Tuning a minibinder against a MarR family regulator

The target is a MarR family transcriptional regulator from Hirschia.

Target sequence: MDAKFDQNVLPWIGRIERQFSILMKEALAPLDLTYPEFRLVGVLWGEEEGHPQKYLAARLGLDASAVSVTLKSLEKNKIVERVRDQNDARIVRVKCAPKAYEMTQVLSAHSEQEMSATSGFSDTEKQQLLQLLTRVSQNLSQKTGLL

Starting minibinder sequence: MSKLTKAEREEQKKYLKAQMSELQEKIDKAEAEGNEELARELRRIGAIINKVYEKIVKQGKEDEQ

Co-folded model of the target and the binder:
Amino acid sequence: MDAKFDQNVLPWIGRIERQFSILMKEALAPLDLTYPEFRLVGVLWGEEEGHPQKYLAARLGLDASAVSVTLKSLEKNKIVERVRDQNDARIVRVKCAPKAYEMTQVLSAHSEQEMSATSGFSDTEKQQLLQLLTRVSQNLSQKTGLL
Amino acid sequence: MSKLTKAEREEQKKYLKAQMSELQEKIDKAEAEGNEELARELRRIGAIINKVYEKIVKQGKEDEQ
Repeated sequence: MDAKFDQNVLPWIGRIERQFSILMKEALAPLDLTYPEFRLVGVLWGEEEGHPQKYLAARLGLDASAVSVTLKSLEKNKIVERVRDQNDARIVRVKCAPKAYEMTQVLSAHSEQEMSATSGFSDTEKQQLLQLLTRVSQNLSQKTGLL
Repeated sequence: MSKLTKAEREEQKKYLKAQMSELQEKIDKAEAEGNEELARELRRIGAIINKVYEKIVKQGKEDEQ
């Protein structure tokens, strides 16, 4: 019943994510980074002030314990650091440490793969896809209570 | 803010410079192929790396004073 499986949205989303994970495996291996770690550093990339942990959870669609585990690993490997907010010392922010910028070639490779995945799409097709995926995510966020 | 020693700053500057050079080659290729969307994304990555490089240079000047 493969044809009916192909008519559902969520199996395709899962397949696409796994395909990106495979494509990124070679680029991530020299840095000893997992795909979840790469995704988290990507949210922090170039963000001078960094972000609170709860922001990272929301942006990644992950619960707090999953983000905490990933951050512990990245901090141990000196890829991220925790700093206190300048204006409110009760707020702890996460930001890239200098070692994170060794990822530059991984990020450029990721950009190449993203562009290749929609090769031949019109601007309208890309916009429609993004809008529909956003709506799917919003519907799910209402049910999970995340965000 | 993590502070780097003089040796660490020089090593990081050398590494970032090599990465900027390699990234520029990818930008040039994307432009030559007419892939403006990719070129724009690669330029965005390059701008961030350049800012990091300049901050390391600034830290070195401050330590010398």

All structures and changes in binding described here come from computation, not from measurement.

The first candidate combines two binder replacements, Leu4Asn and Ile45Val. Leu4, in the opening loop, rests against the target's Pro98, while Ile45, in the second helix, lies against the target's Leu107. The result is a large predicted loss, and the starting design remains the baseline. No reliable bound arrangement emerges, so the new contacts are unknown. Both replacements take away nonpolar surface, a plausible cause, but their effects cannot be separated.

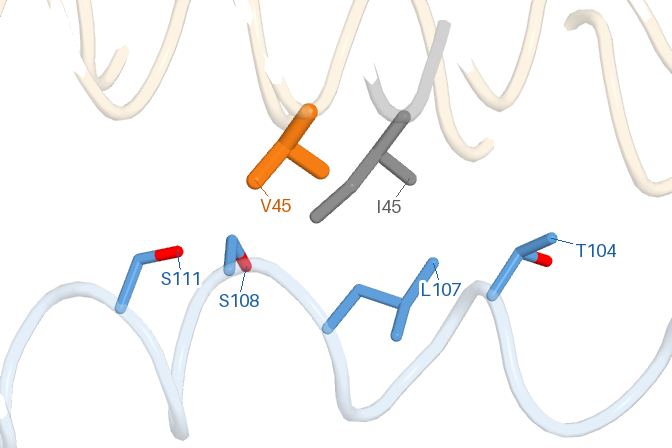
Ile45Val near the target's Thr104, Leu107, Ser108 and Ser111, with the old side chain in gray, the new one in orange and target residues in blue. In every panel, a dashed line is a polar contact in that particular model; the discussion ignores those that don't recur across predictions.

Next, Glu37Ser is paired with Ile45Thr. Glu37, in the binder's second helix, touches the target's Met115 and forms a salt bridge with its Lys126; Ile45 supplies the contact with Leu107. Computed binding goes down sharply, and the pair is dropped. The binder again has no dependable placement. Serine cannot form a salt bridge, and threonine brings a hydroxyl to a nonpolar contact, so either could contribute.

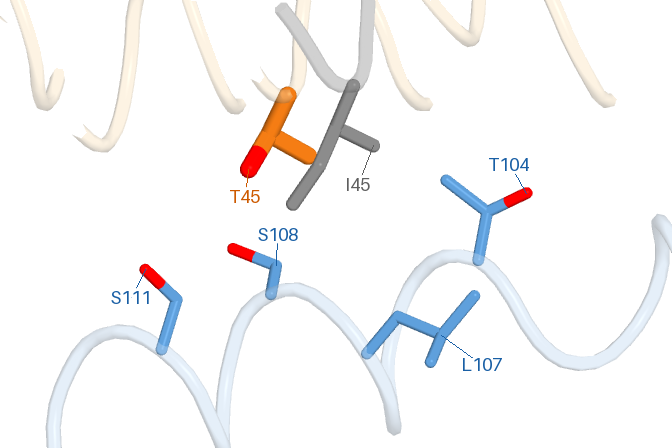
Ile45Thr beside the target's Thr104, Leu107, Ser108 and Ser111.

Ile45Lys and Lys55Glu both alter the charge of the binder's second helix. Ile45 sits against the target's Leu107, and Lys55 makes a salt bridge with the target's Glu48. This combination is predicted to be very harmful and is discarded. Without a trustworthy model of the complex, chemistry can only suggest why: lysine brings a charge to a hydrophobic neighbour, and glutamate could turn attraction to Glu48 into repulsion.

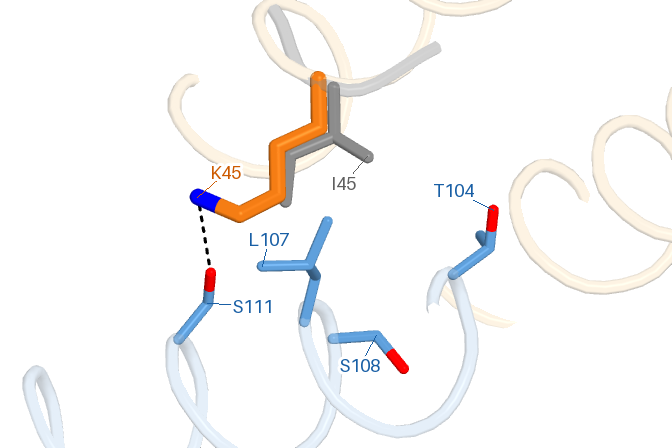
Ile45Lys shown with Thr104, Leu107, Ser108 and Ser111 of the target.

Leu38Val comes alone. Leu38, near the start of the binder's second helix, nestles among the target's Ser111, Glu112 and Met115. The modelled interface deteriorates, so leucine stays. The candidate's position on the target is uncertain. Valine is shorter and branches close to the backbone, so it probably cannot fill the space as leucine does; it is also less comfortable in a helix.

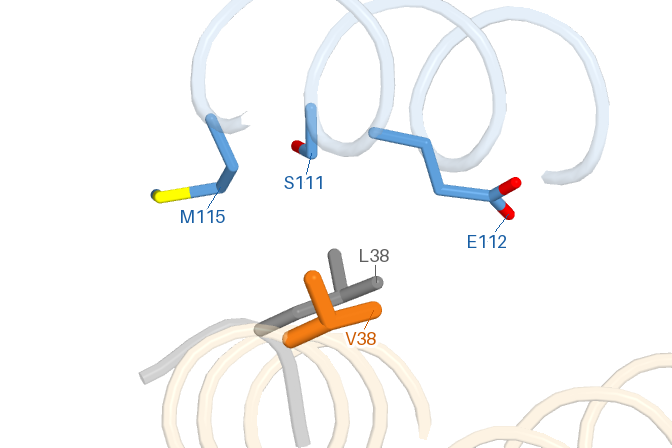
Leu38Val with the target's Ser111, Glu112 and Met115.

In the binder's first helix, Glu22Leu replaces a side chain that leans on the target's Gln105. The replacement is predicted to be harmless but no improvement, and is not adopted. Leu22 finds no lasting contact, and the binder's Ser2 loses its backbone hydrogen bond to the target's Glu81. Neither interaction seems essential in this design.

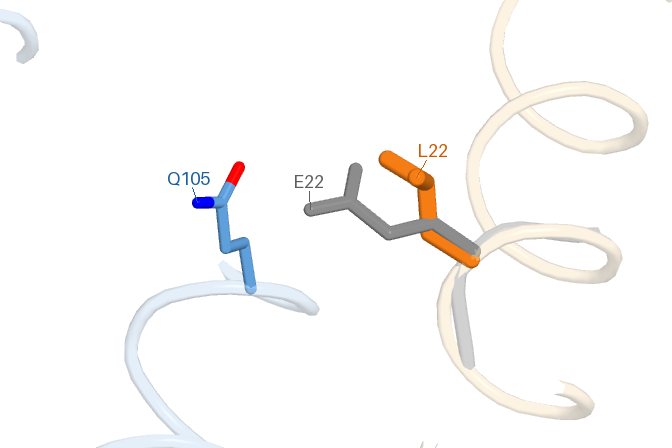
Glu22Leu next to the target's Gln105.

Another candidate joins Met1Lys with Gln19Asn. The binder's Met1 only grazes the target's Glu81 and Lys95. Gln19, in the first helix, hydrogen bonds to the target's Glu102 backbone and to Thr104, which it also rests against. Computed binding is about level, and the baseline stands. Lys1 makes no consistent contact, while Asn19 stays against Thr104 and hydrogen bonds to the target's Gln105 instead. The binder's Ser2 again lets go of Glu81. The original hydrogen bonds of Gln19 appear replaceable.

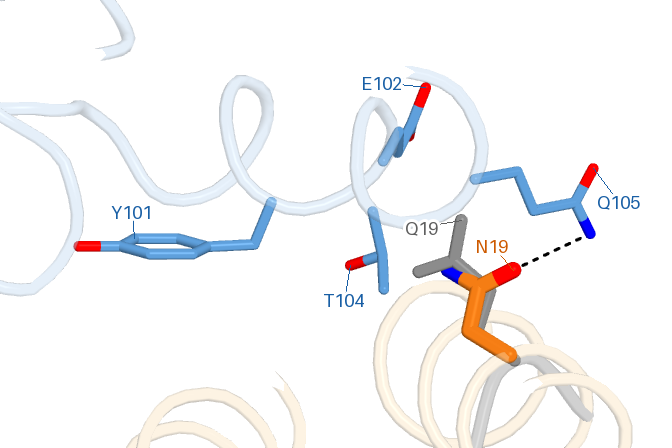
Gln19Asn among the target's Tyr101, Glu102, Thr104 and Gln105.

Glu41Gln and Ile48Leu both fall in the binder's second helix, where Glu41 touches the target's Met115 and Ile48 lies against the target's Trp45 and Gly46. A heavy predicted loss follows, and neither is kept. There is no credible bound structure to explain it. One replacement removes a charge and the other moves a branch point, which shows that chemically conservative choices can still be costly.

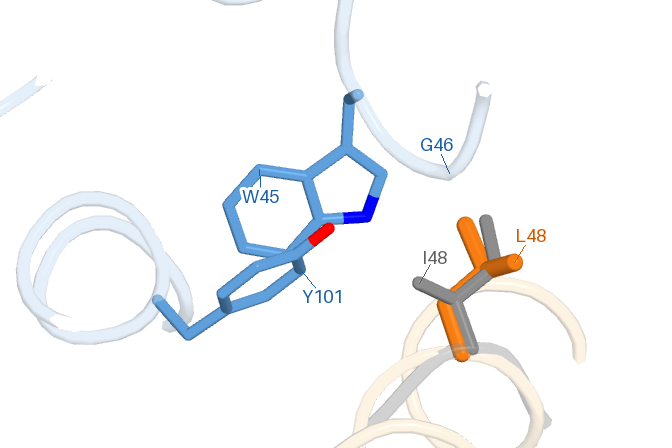
Ile48Leu beside the target's Trp45, Gly46 and Tyr101.

Met1Tyr puts an aromatic ring at the binder's N-terminus, where methionine brushes the target's Glu81 and Lys95. The modelled interface is essentially no better or worse, so methionine is retained. Tyr1 does settle against the target's Tyr101. A chain end is usually mobile, and the cost of holding it still may cancel what the contact offers.

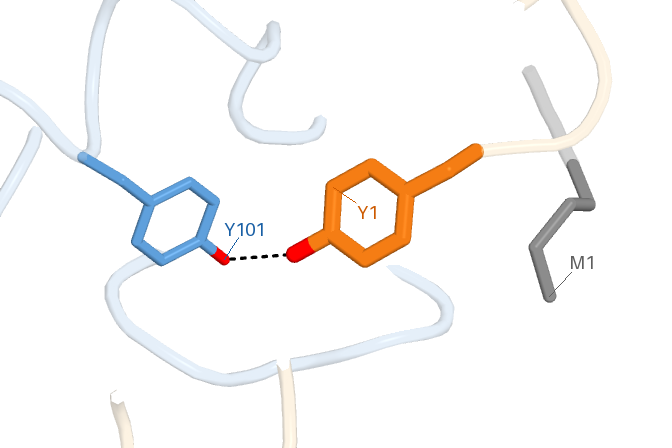
Met1Tyr near the target's Tyr101, with the old binder laid onto the new pose.

The next candidate carries Leu42His and Ile49Ala in the binder's second helix. Leu42 contacts the target's Ser108, and Ile49 contacts the target's Trp45, Tyr101 and Thr104. Computed binding goes up, and both replacements enter the baseline. His42 lies against the target's Ser108 and Glu112, whereas Ala49 only skims Thr104. The binder's Gln19 gains contact with the target's Gln105, and its Ser2 loses the bond to Glu81. Histidine may suit these polar neighbours better than leucine, and alanine may relieve crowding, but neither can take the credit alone.

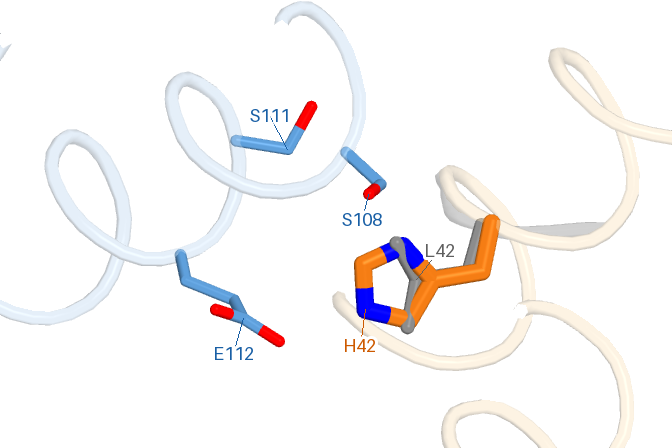
Leu42His with the target's Ser108, Ser111 and Glu112.

Leu38Phe enlarges the binder side chain that sits among the target's Ser111, Glu112 and Met115. It is predicted to be harmful, and the baseline keeps leucine. Phe38 touches Glu112 and Met115 but no longer Ser111. Nearby contacts shuffle: the binder's His42 gains a hydrogen bond to the target's Ser108, for example, but both His42 and the binder's Lys26 stop packing against Glu112. Since smaller valine also fares poorly, this site seems to select for leucine's shape.

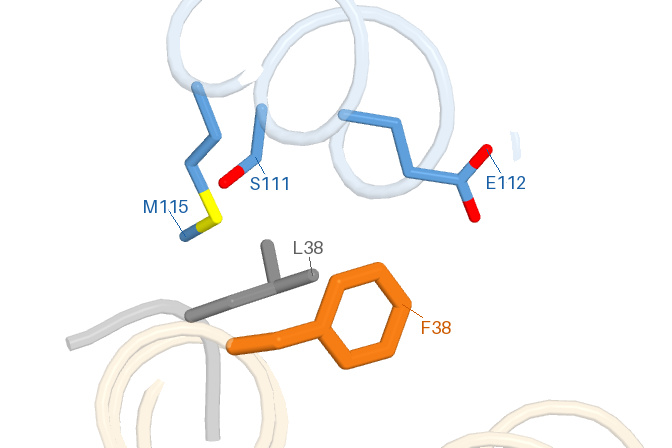
Leu38Phe against the target's Ser111, Glu112 and Met115.

Lys26Tyr changes a residue in the binder's first helix that hydrogen bonds to the target's Gln105 and Ser108 and lies along Glu112, forming a salt bridge with it. This gives a predicted loss and is set aside. Tyr26 rests on the target's Ser108, Ala109 and Glu112 without those polar bonds. The binder's Lys29 takes over a salt bridge to Glu112, but apparently does not compensate. A flexible, positive side chain probably matches this polar, acidic patch better than a ring does.

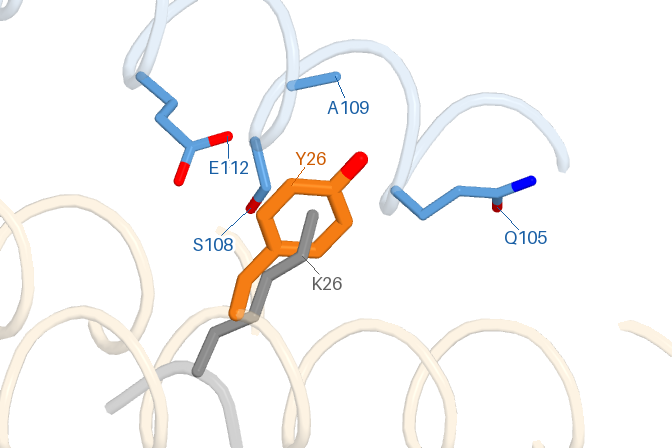
Lys26Tyr alongside the target's Gln105, Ser108, Ala109 and Glu112.

Gln19Ala and Ile48Ser shrink one side chain in each binder helix. In the baseline, Gln19 hydrogen bonds to the target's Glu102 backbone and to Gln105, and touches Thr104 and Gln105; Ile48 covers the target's Trp45 and Gly46. The modelled interface improves, making this candidate the baseline. Ala19 still meets Thr104 and Gln105, and Ser48 still meets Trp45. The binder's Glu22 now hydrogen bonds to Gln105, and the binder's Ile45 gains both packing and a backbone hydrogen bond with Trp45. Less bulk may let the helices seat more snugly, though the share of each replacement is unknown.

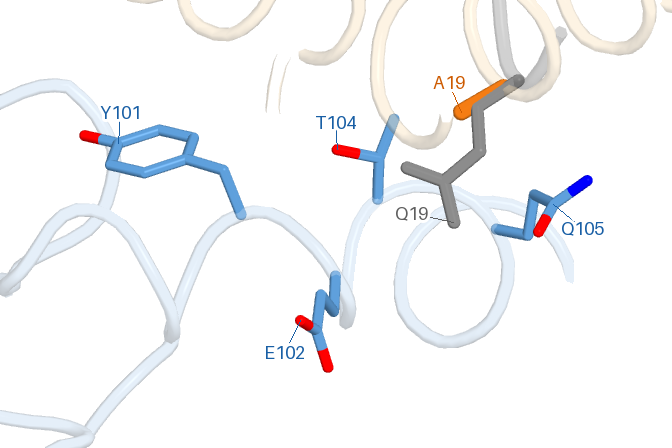
Gln19Ala among the target's Tyr101, Glu102, Thr104 and Gln105.

Asn35Tyr and Glu41Lys follow. Asn35, in the loop between the binder's helices, has no regular partner on the target, and Glu41 now makes only glancing contact with the target's Ser111. Computed binding hardly moves, so the pair is left out. Tyr35 reaches the target's Met115, and Lys41 rests on Ser111 and forms a salt bridge with the target's Glu114. Meanwhile, the binder's Glu37 loses its contacts with the target's Met115 and Lys126. The new interactions probably just offset the old.

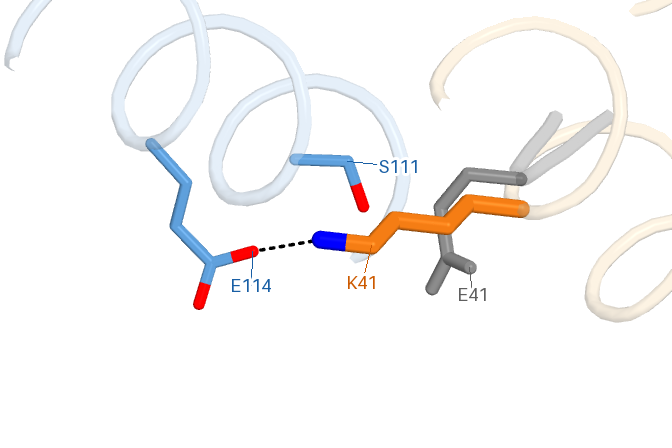
Glu41Lys near the target's Ser111 and Glu114.

Ile45Asn changes the binder's position 45 on its own. The isoleucine now touches the target's Trp45, Thr104, Leu107 and Ser108, and its backbone hydrogen bonds to Trp45. Computed binding falls steeply, and isoleucine stays. No convincing complex is obtained. A polar amide is likely a poor substitute at this largely nonpolar contact. The earlier candidates with valine, threonine or lysine here fit the same need for a full-sized hydrophobic residue, although each carries a second replacement.

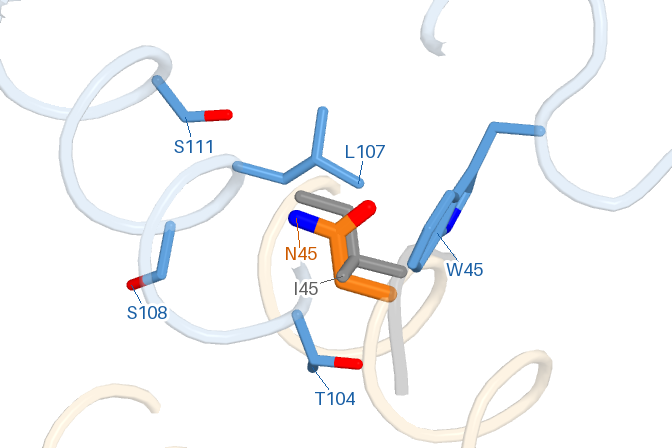
Ile45Asn surrounded by the target's Trp45, Thr104, Leu107, Ser108 and Ser111.

Ala19Ser and Leu38His make two binder positions more polar. Ala19 lies against the target's Thr104 and Gln105, and Leu38 against Ser111, Glu112 and Met115. The modelled interface deteriorates, and the baseline is unchanged. Ser19 forms hydrogen bonds with Thr104 and the target's Glu102 backbone, while His38 retains only Met115. Given the other results at position 38, losing leucine is a reasonable suspect, but serine's effect is not isolated.

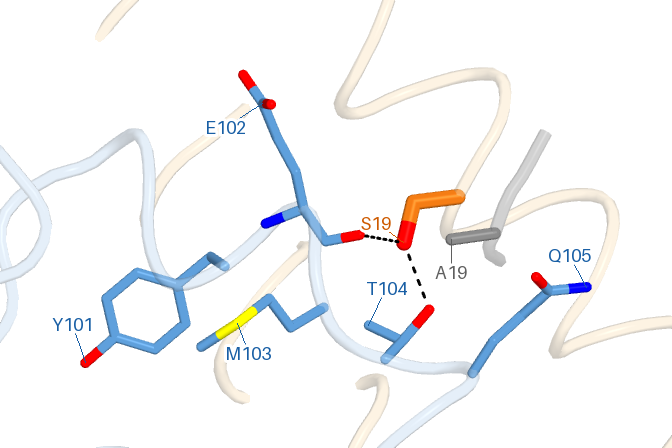
Ala19Ser with the target's Tyr101, Glu102, Met103, Thr104 and Gln105.

Gln12Leu replaces a residue in the binder's first helix that currently hydrogen bonds to the target's Glu102. It is predicted to be helpful and is carried forward. Leu12 lies against the target's Pro98, as does the binder's Ser2, and the binder's Tyr15 gains hydrogen bonds to the backbone of the target's Glu102 and Gln105. Proline's ring is a natural partner for leucine. An exposed hydrogen bond competes with water, so exchanging one for nonpolar contact may be a good trade here.

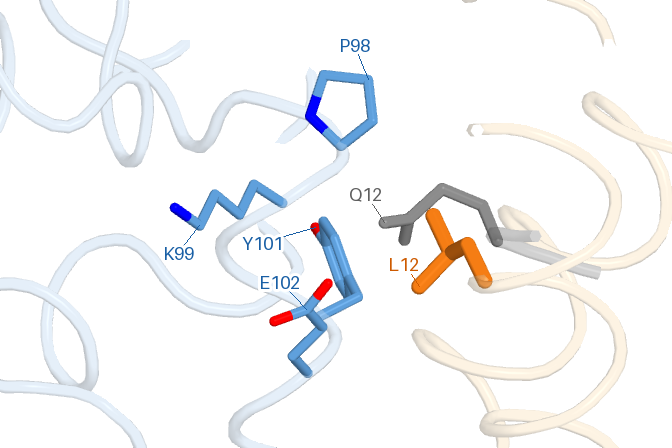
Gln12Leu beside the target's Pro98, Lys99, Tyr101 and Glu102.

Ala49Tyr introduces a large ring into the binder's second helix, where alanine now sits against the target's Thr104. The predicted loss is severe, so alanine remains. The binder cannot be placed with any certainty. Tyrosine probably overfills the gap, which agrees with the earlier predicted gain when isoleucine gives way to alanine alongside Leu42His.

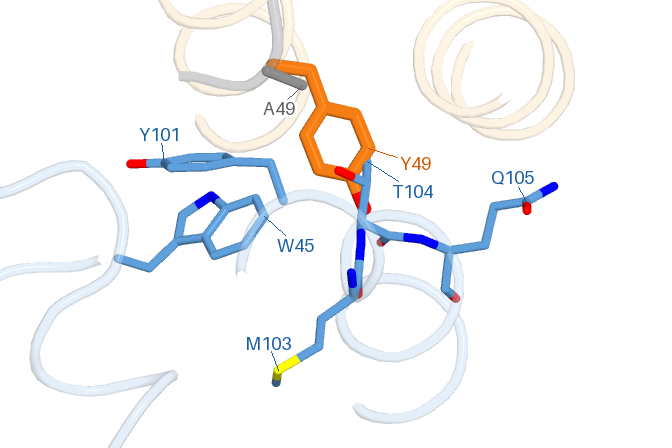
Ala49Tyr laid onto the earlier design's pose, with the target's Trp45, Tyr101, Met103, Thr104 and Gln105.

Farther along the same binder helix, Val52Met lengthens a side chain that touches the target's Tyr101. This brings a predicted gain, and Met52 joins the baseline. It keeps Tyr101 and also reaches the target's Pro98, while the binder's Ser2 loses its contact with that proline. Long, flexible methionine seems able to span both rings where valine falls short.

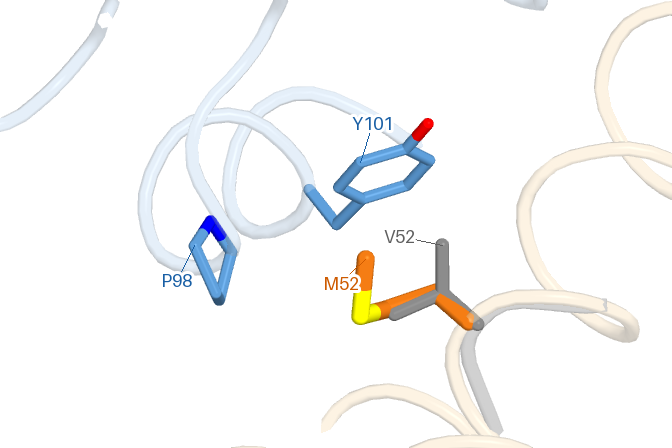
Val52Met against the target's Pro98 and Tyr101.

Ala19Gln restores the binder's original residue where alanine contacts the target's Thr104 and Gln105. It is predicted to be strongly harmful and is not retained. Gln19 keeps those contacts and regains hydrogen bonds to Thr104 and the target's Glu102 backbone. However, the binder's Tyr15 loses its contact with Thr104 and its hydrogen bonds to the backbone of Glu102 and Gln105. In this baseline, glutamine appears to compete with Tyr15 for the same stretch of target, so alanine's value may lie in the room it leaves.

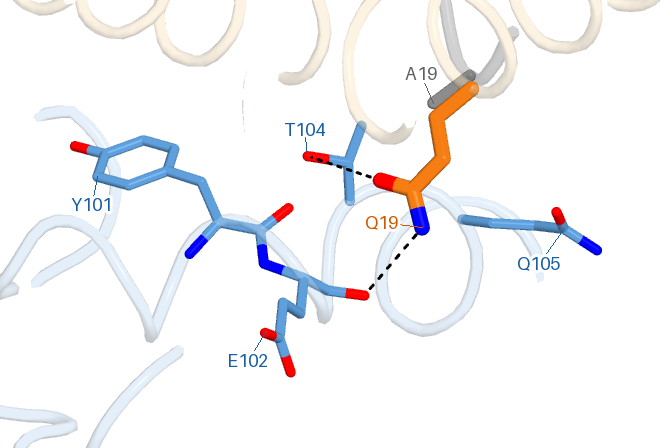
Ala19Gln among the target's Tyr101, Glu102, Thr104 and Gln105.

The best design overall is the baseline reached with Val52Met. It carries Gln12Leu, Gln19Ala, Leu42His, Ile48Ser, Ile49Ala and Val52Met. Its predicted binding is far better than that of the starting design, and its interface is modelled with confidence.

Final sequence: MSKLTKAEREELKKYLKAAMSELQEKIDKAEAEGNEELAREHRRIGASANKMYEKIVKQGKEDEQ

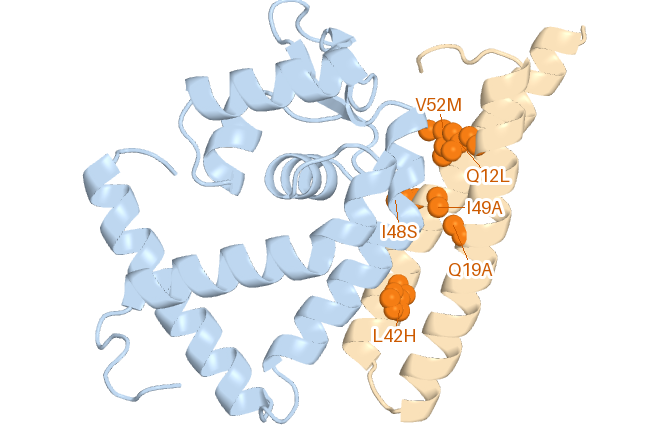
The whole final complex, with the target in pale blue, the binder in pale orange and the side chains that differ from the start as orange spheres.

For this target, the predictions favor well-fitted hydrophobic side chains along the helical surface from Pro98 to Met115 and at the neighbouring Trp45. The binder should keep Ile45 against the target's Trp45, Leu107 and Ser108, and Leu38 among Ser111, Glu112 and Met115. Leucine at binder position 12 and methionine at 52 suit the rings of the target's Pro98 and Tyr101.

Between these anchors, the predictions favor small residues. Alanine at binder position 19 leaves the binder's Tyr15 free to hydrogen bond along the target's Glu102 to Gln105. The binder's Ala49 and Ser48 also fit, as does His42 facing the target's Ser108 and Glu112, though these three are supported only in paired replacements. Polar interactions worth keeping are those of the binder's Lys26 with the target's Ser108 and Glu112 and, less certainly, of the binder's Lys55 with the target's Glu48.

The modelled outcomes argue against smaller or polar residues at binder position 45, reshaping Leu38, an aromatic ring at 26 or 49, and a return to glutamine at 19. The replacements tried at binder positions 1, 22, 35 and 41 bring no predicted gain, even where they add a contact.